Side-chain swaps in a minibinder against a bacterial CSD domain-containing protein

Target, a CSD domain-containing protein: METGKVKFYNREKRYGFITGDNGTDYFFHESMLVDGQQVRDEDKVEFNATDGDRGKQATDISRID

Starting binder: GKSLVELLKEALKEVLENLGEKFDITLYLGDDILIVFITSKRLKVYFELYLDSDKESIEAPEKYYEKIEKAMKKFYKKIKKILKKQ

In silico complex, binder last:
């Protein structure tokens, strides 16, 4: 379980990036947002990180207030 | 060896060096799309390349759009063979 901030989220294109607290950028599709949550740039989030051949991704993304 | 994402970032850094700024590069290579987000102190650039159609989308500040478009066309030229082999 990692924490970070939403770097960028485009609702029209349905994807974004999270910058983890470790400085790593993770791609996410909006389907990875828990319970259909909405996020905005700079929201603090908790997530699971995966590392694949095509890049790093965030899953199970929840906002942290 | 270097991952595909790392090779693409290096090619992009080469093209962006001619613009005279330091850029932070975020890149994701999906099945059908390459997504690039580039930032500096003055600008944010969103670039998408649809791999099956070779169509591209560029969102950049109007003042810098032509310079960014030229850089992205050079970038696409550099990576086209790499992406087609995959």
């Amino acid at each position: 379980m990692e924490t970070g901030k939403v770097k960028f989220y485009n609702r029209e294109k349905r994807y974004g990036f999270i910058t983890g607290d470790n400085g790593t950028d993770y791609f996410f599709h909006e389907s990875m947002l828990v319970d259909g949550q909405q996020v905005r740039d700079e929201d603090k989030v908790e997530f699971n990180a995966t590392d694949g051949d095509r890049g790093k991704q965030a899953t199970d993304i929840s906002r942290i207030d | 060896g270097k991952s595909l994402v790392e090779l693409l970032k290096e090619a992009l850094k080469e093209v962006l060096e001619n613009l005279g700024e330091k850029f932070d590069i975020t890149l994701y290579l999906g099945d059908d799309i390459l997504i690039v987000f580039i930032t500096s102190k003055r600008l944010k650039v969103y670039f998408e390349l649809y791999l099956d159609s070779d169509k591209e989308s560029i969102e950049a500040p109007e003042k810098y759009y032509e310079k960014i478009e030229k850089a992205m066309k050079k970038f696409y030229k550099k990576i086209k063979k790499i992406l087609k082999k995959q």

Every structure and effect described here comes from computer prediction, and none is measured.

Design 1. The binder takes two swaps, G to D at position 30 and D to R at position 31. G30 ends strand 1 and hydrogen-bonds through its backbone to target R54, which loop residue D31 only grazes. The pair is predicted to be neutral, and the starting binder stays. The backbone bond to R54 now comes from R31, while D30 brushes target F27, so one contact may simply replace another.

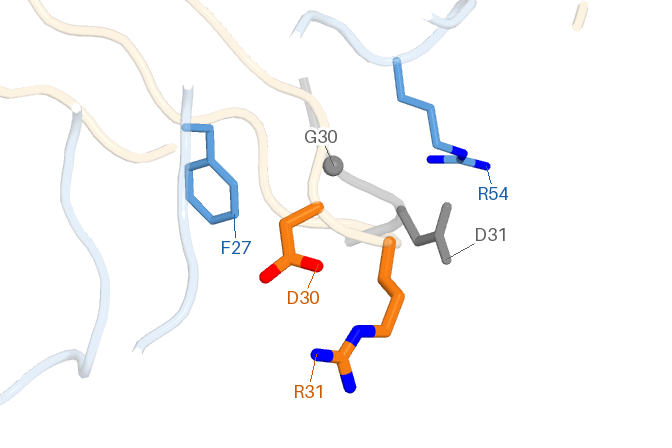
G30D and D31R with target F27 and R54, showing old side chains in gray, new ones in orange and target residues in blue. The close-ups each come from a single predicted structure, whose polar contacts are dashed; the text counts only contacts that most of the models share.

Design 2. Strand 1 changes from D to L at position 24 and from Y to M at position 28. D24 forms a salt bridge with target K7, and Y28 lies against target F17, F27 and Q57, hydrogen-bonding to the last. The predicted effect is deleterious, and both swaps are dropped. The model cannot place this binder reliably; the missing charge, the missing ring or both could be responsible.

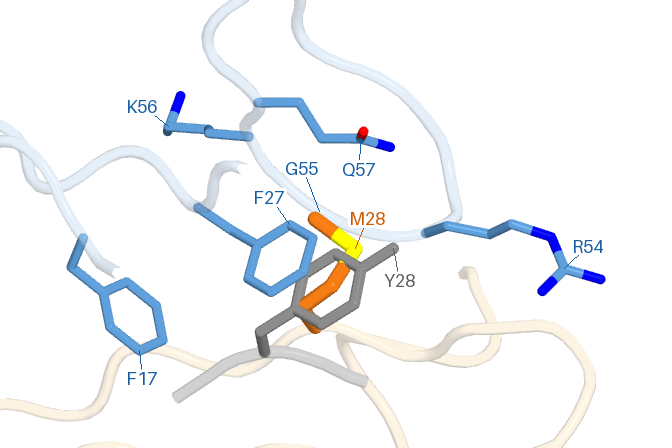
Y28M with target F17, F27, R54, G55, K56 and Q57.

Design 3. The swap is Y to F at position 28, removing the hydroxyl from the ring that meets target F17, F27 and Q57. It is predicted to be neutral and is not kept. F28 retains that packing and reaches target R54 but loses the hydrogen bond to Q57, which suggests the hydroxyl is dispensable.

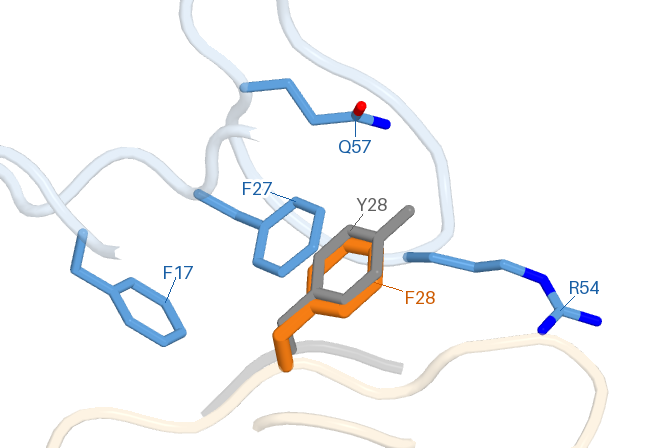
Y28F with target F17, F27, R54 and Q57.

Design 4. Strand 3 changes from Y to F at position 46, where the tyrosine rests on target F8. The prediction is again neutral, so Y46 stays. F46 covers F8 too, and the hydroxyl apparently adds little.

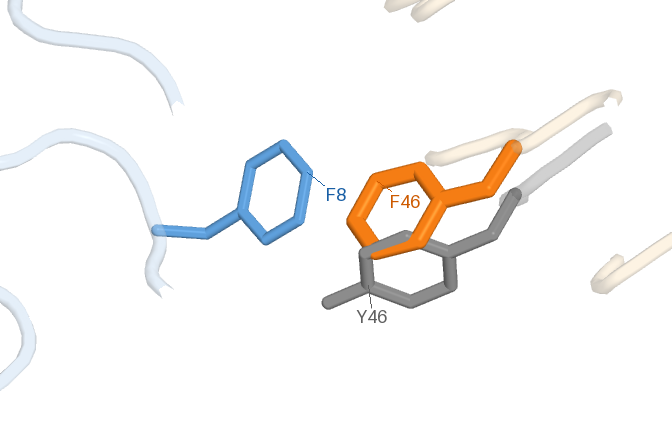
Y46F with target F8.

Design 5. This design combines I to V at position 38 with Y to L at position 46. I38, in strand 2, has no lasting target contact, while Y46 touches target F8. Together they are predicted to be neutral, and neither is kept. L46 still meets F8, so a ring seems optional here. The binder shifts, with F37 gaining target F17 while D24 and T26 lose their bonds to target K7, changes that may offset each other.

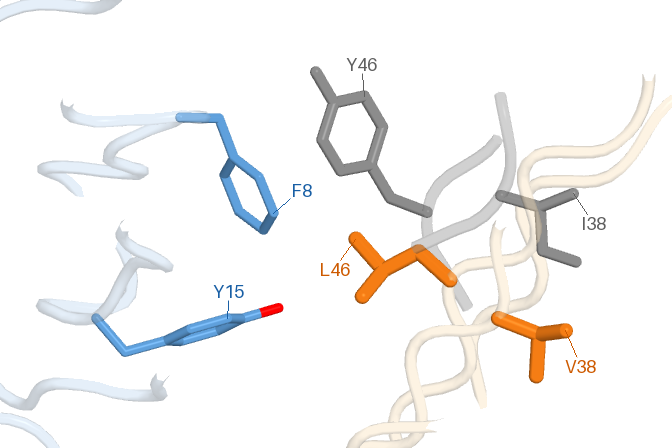
Y46L and I38V with target F8 and Y15.

Design 6. The swap is T to S at position 26, in strand 1. T26 hydrogen-bonds to target K7 and D25 and sits against target F17 and D25. This is predicted to be beneficial and becomes the best design so far. S26 preserves all those contacts, and binder F37 now reaches F17 as well. Losing the methyl group may let the surfaces settle closer while the hydroxyl keeps its partners.

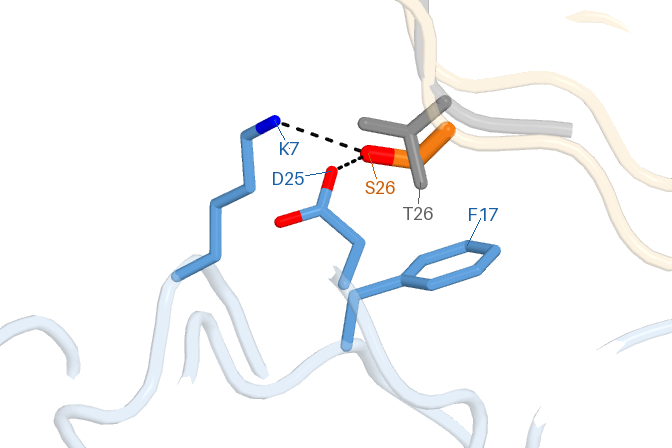
T26S with target K7, F17 and D25.

Design 7. Next come L to H at position 27 and F to L at position 37. L27 only skims target F17, whereas F37, in strand 2, lies against target K7, F8 and F17. The combination is predicted to be deleterious and is discarded. Both new residues keep the same partners, and binder K44 and Y46 even gain contacts, so the contacts do not explain the result. Leucine may cover the target's rings less fully, or histidine may suit the strand poorly.

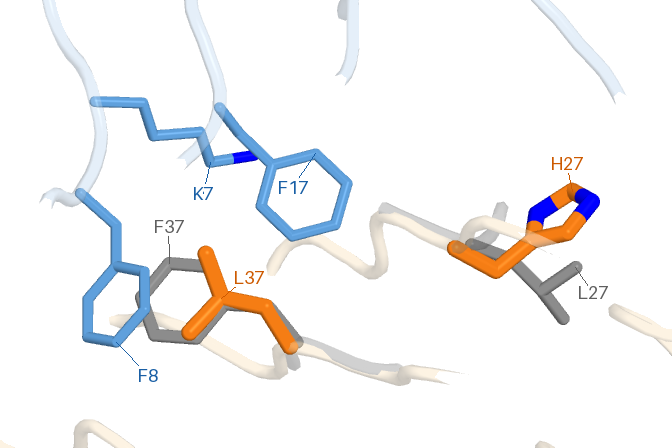
F37L and L27H with target K7, F8 and F17.

Design 8. The swaps are D to S at position 24 and E to A at position 48. D24 pairs with target K7, while E48, in strand 3, forms a salt bridge with target K13 and a hydrogen bond with target Y15. The predicted outcome is deleterious, so both acids stay. S24 manages a hydrogen bond to K7, A48 makes no lasting contact, and binder L29 loses its backbone bond to target R54. The loss of two salt bridges is a likely cause, though their shares cannot be separated.

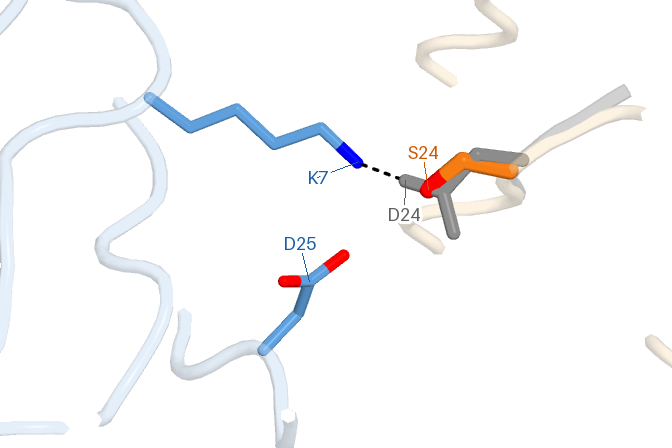
D24S with target K7 and D25.

Design 9. This design pairs L to D at position 29 with F to L at position 37. L29, in strand 1, bonds backbone to backbone with target R54, and F37 touches target K7, F8 and F17. The pair is predicted to be strongly deleterious and is dropped. No dependable binding arrangement emerges. Aspartate is a poor strand former and may disturb the backbone pairing, but L37 could contribute too.

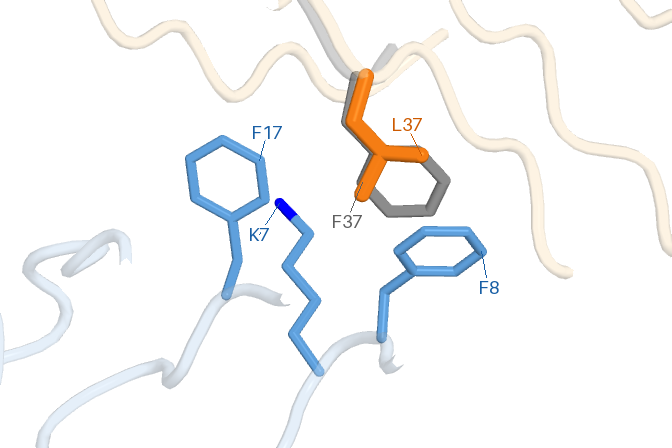
F37L with target K7, F8 and F17.

Design 10. The swaps are L to R at position 29 and D to Q at position 31. In the best design so far, L29 makes its backbone bond to target R54, and D31 forms a salt bridge with the same residue. The prediction is deleterious, and neither swap is kept. R29 and Q31 only graze R54. Removing an acid and adding a positive charge near this arginine may push the target's loop away.

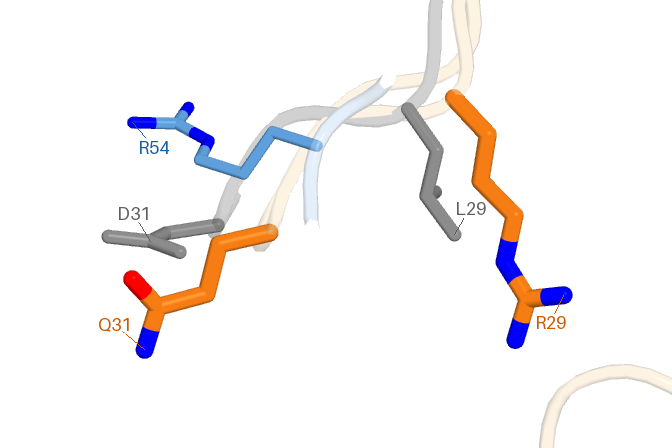
L29R and D31Q with target R54.

Design 11. The binder takes G to R at position 30 and E to P at position 48. G30 has a backbone bond to target R54, and E48 engages target K13 and Y15. A strongly deleterious effect is predicted, and the design is set aside. Its placement on the target is uncertain. Proline removes the acid and may break strand 3, while R30 could repel R54.

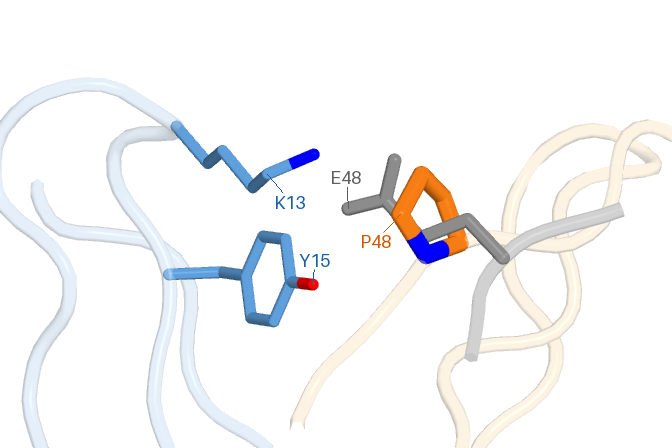
E48P with target K13 and Y15, with the variant laid onto the earlier design's pose.

Design 12. The swaps are L to M at position 27 and D to G at position 31. L27 skims target F17, and D31 holds the salt bridge to target R54. Together they are predicted to be beneficial, giving a new best design so far. M27 still only skims F17, but G31 makes a backbone hydrogen bond to R54, and binder S3 and L4 now engage target D53, L4 through its backbone. Glycine's flexibility may help the target's loop nestle against the binder, although neither swap is tested alone.

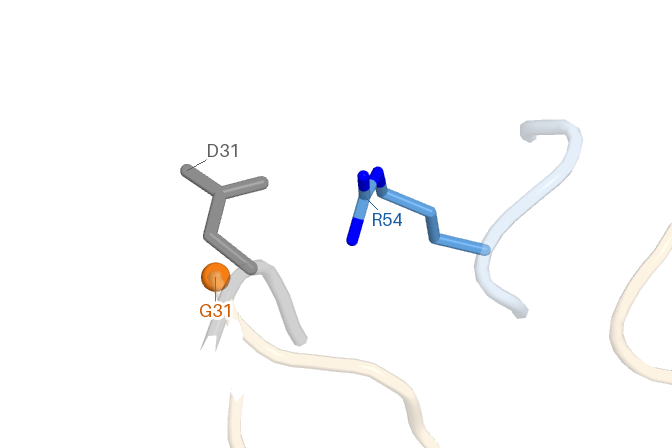
D31G with target R54.

Design 13. This design joins F to Y at position 37 with Y to N at position 46. F37 lies against target K7, F8 and F17, and Y46 against F8. The pair is predicted to be beneficial, and both are carried forward. Y37 keeps the same partners, while N46 touches F8 and target Y15 and hydrogen-bonds to Y15 and target N10. A compact amide plausibly suits this polar edge of the aromatic patch, but Y37 may share the credit.

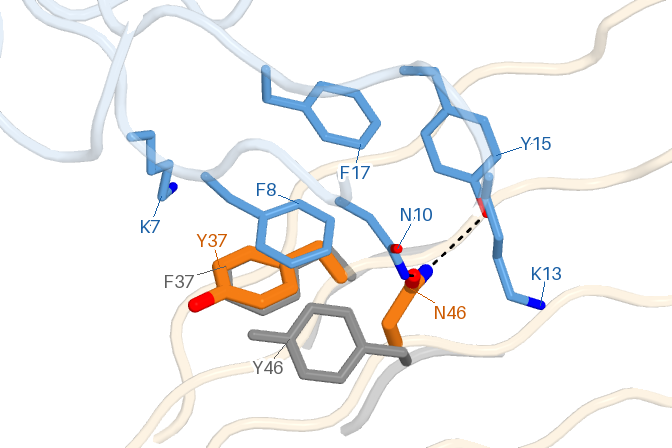
Y46N and F37Y with target K7, F8, N10, K13, Y15 and F17.

Design 14. Helix 1 changes from V to G at position 5. V5 bonds backbone to backbone with target D53 and rests against target R54 and G55. This single swap is predicted to be strongly deleterious, so valine stays. The model finds no reliable placement. Glycine removes the packing side chain and probably loosens the start of the helix, which presents the backbone to D53.

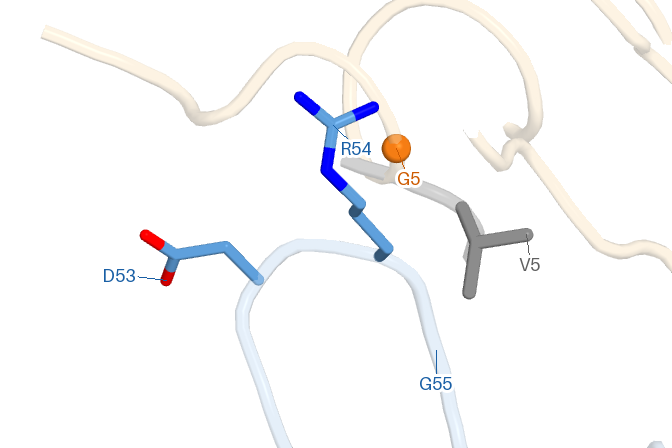
V5G with target D53, R54 and G55.

Design 15. The swaps are D to L at position 24 and E to M at position 48, replacing the acids that pair with target K7 and K13. The predicted effect is strongly deleterious, and both are dropped. The binder again lacks a dependable placement. As in design 8, both salt-bridging groups are gone, and hydrophobic replacements offer the lysines no charged partner.

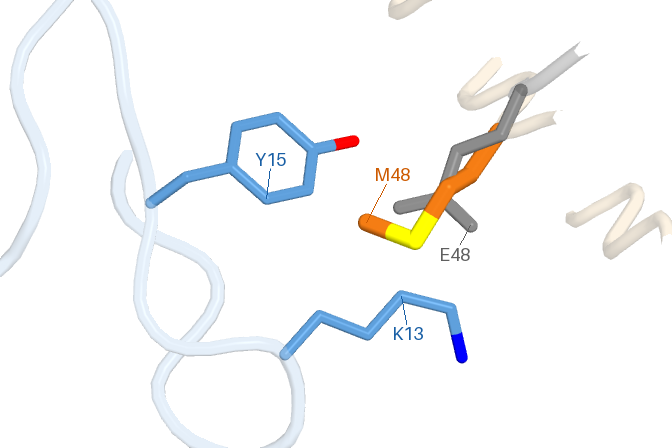
E48M with target K13 and Y15.

Design 16. The swap is G to E at position 30, which by now has no lasting target contact. It is predicted to be beneficial and becomes the best design so far. E30 only brushes target F27, too little to explain the gain. It may steady the end of strand 1 or complement the positive charge of target R54, though no salt bridge appears and D30 brings no predicted gain in design 1's pair.

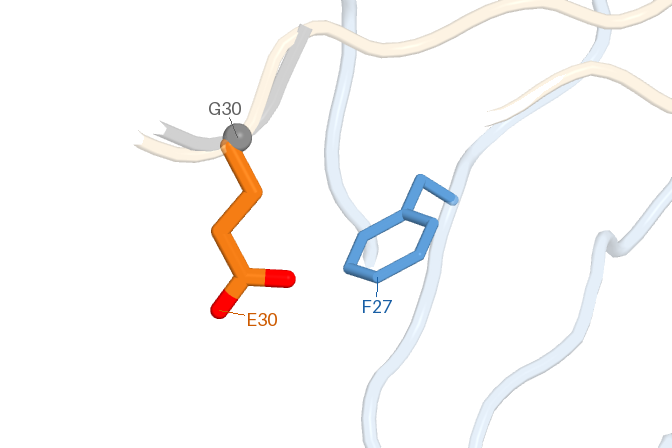
G30E with target F27.

Design 17. The swap Y to F at position 28 returns, with Y28 now touching target F17, F27, R54, G55, K56 and Q57. It is predicted to be neutral, and tyrosine stays. F28 keeps every partner, and binder E30 settles against F27. As in design 3, the ring seems sufficient.

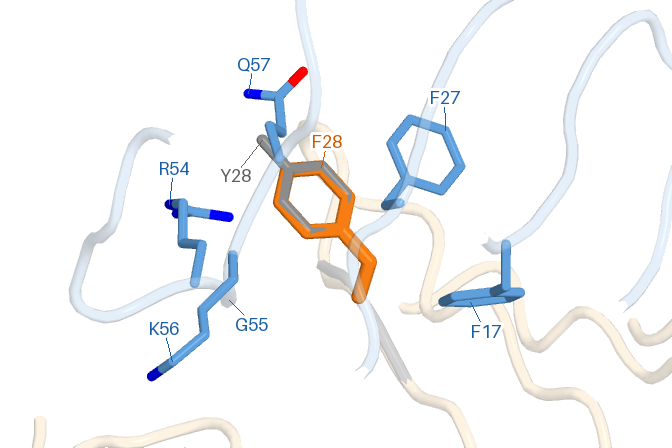
Y28F with target F17, F27, R54, G55, K56 and Q57.

The best design overall is design 16, which carries S26, M27, E30, G31, Y37 and N46. Its modelled interface is confident, and it is predicted to be a large improvement on the start.

Final binder: GKSLVELLKEALKEVLENLGEKFDISMYLEGDILIVYITSKRLKVNFELYLDSDKESIEAPEKYYEKIEKAMKKFYKKIKKILKKQ

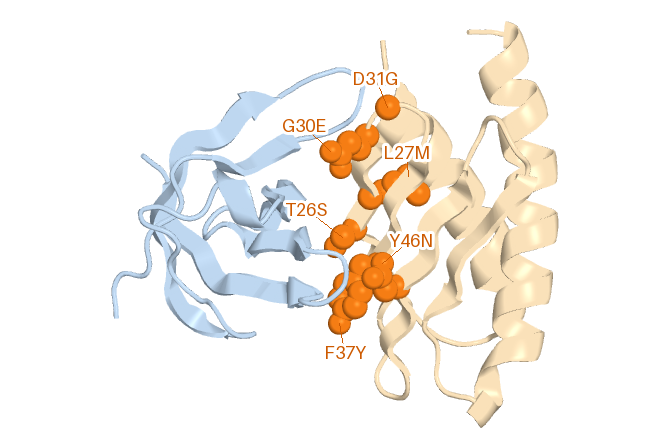
The final complex, with the target in pale blue, the binder in pale orange and side chains that differ from the start as orange spheres.

Against this target, the predictions favor a binder that covers the exposed rings of F8, Y15, F17 and F27, here with binder Y28, I35 and Y37. Position 28 accepts either tyrosine or phenylalanine. Around that patch they favor polar partners: a small hydroxyl at binder position 26 for target K7 and D25, acids at 24 and 48 for target K7 and K13, and, in combination with Y37, asparagine at 46 for target N10 and Y15.

The target's D53 to G55 loop is held largely by backbone bonds from binder L4, V5, L29 and G31. Here the predictions favor valine at 5, leucine at 29, glutamate at 30 and, together with M27, glycine at 31. They argue against glycine at 5 and against removing both lysine-facing acids. Leucine at 37, charged residues at 29, methionine at 28 and proline at 48 also warrant caution, though each is tested only alongside another swap.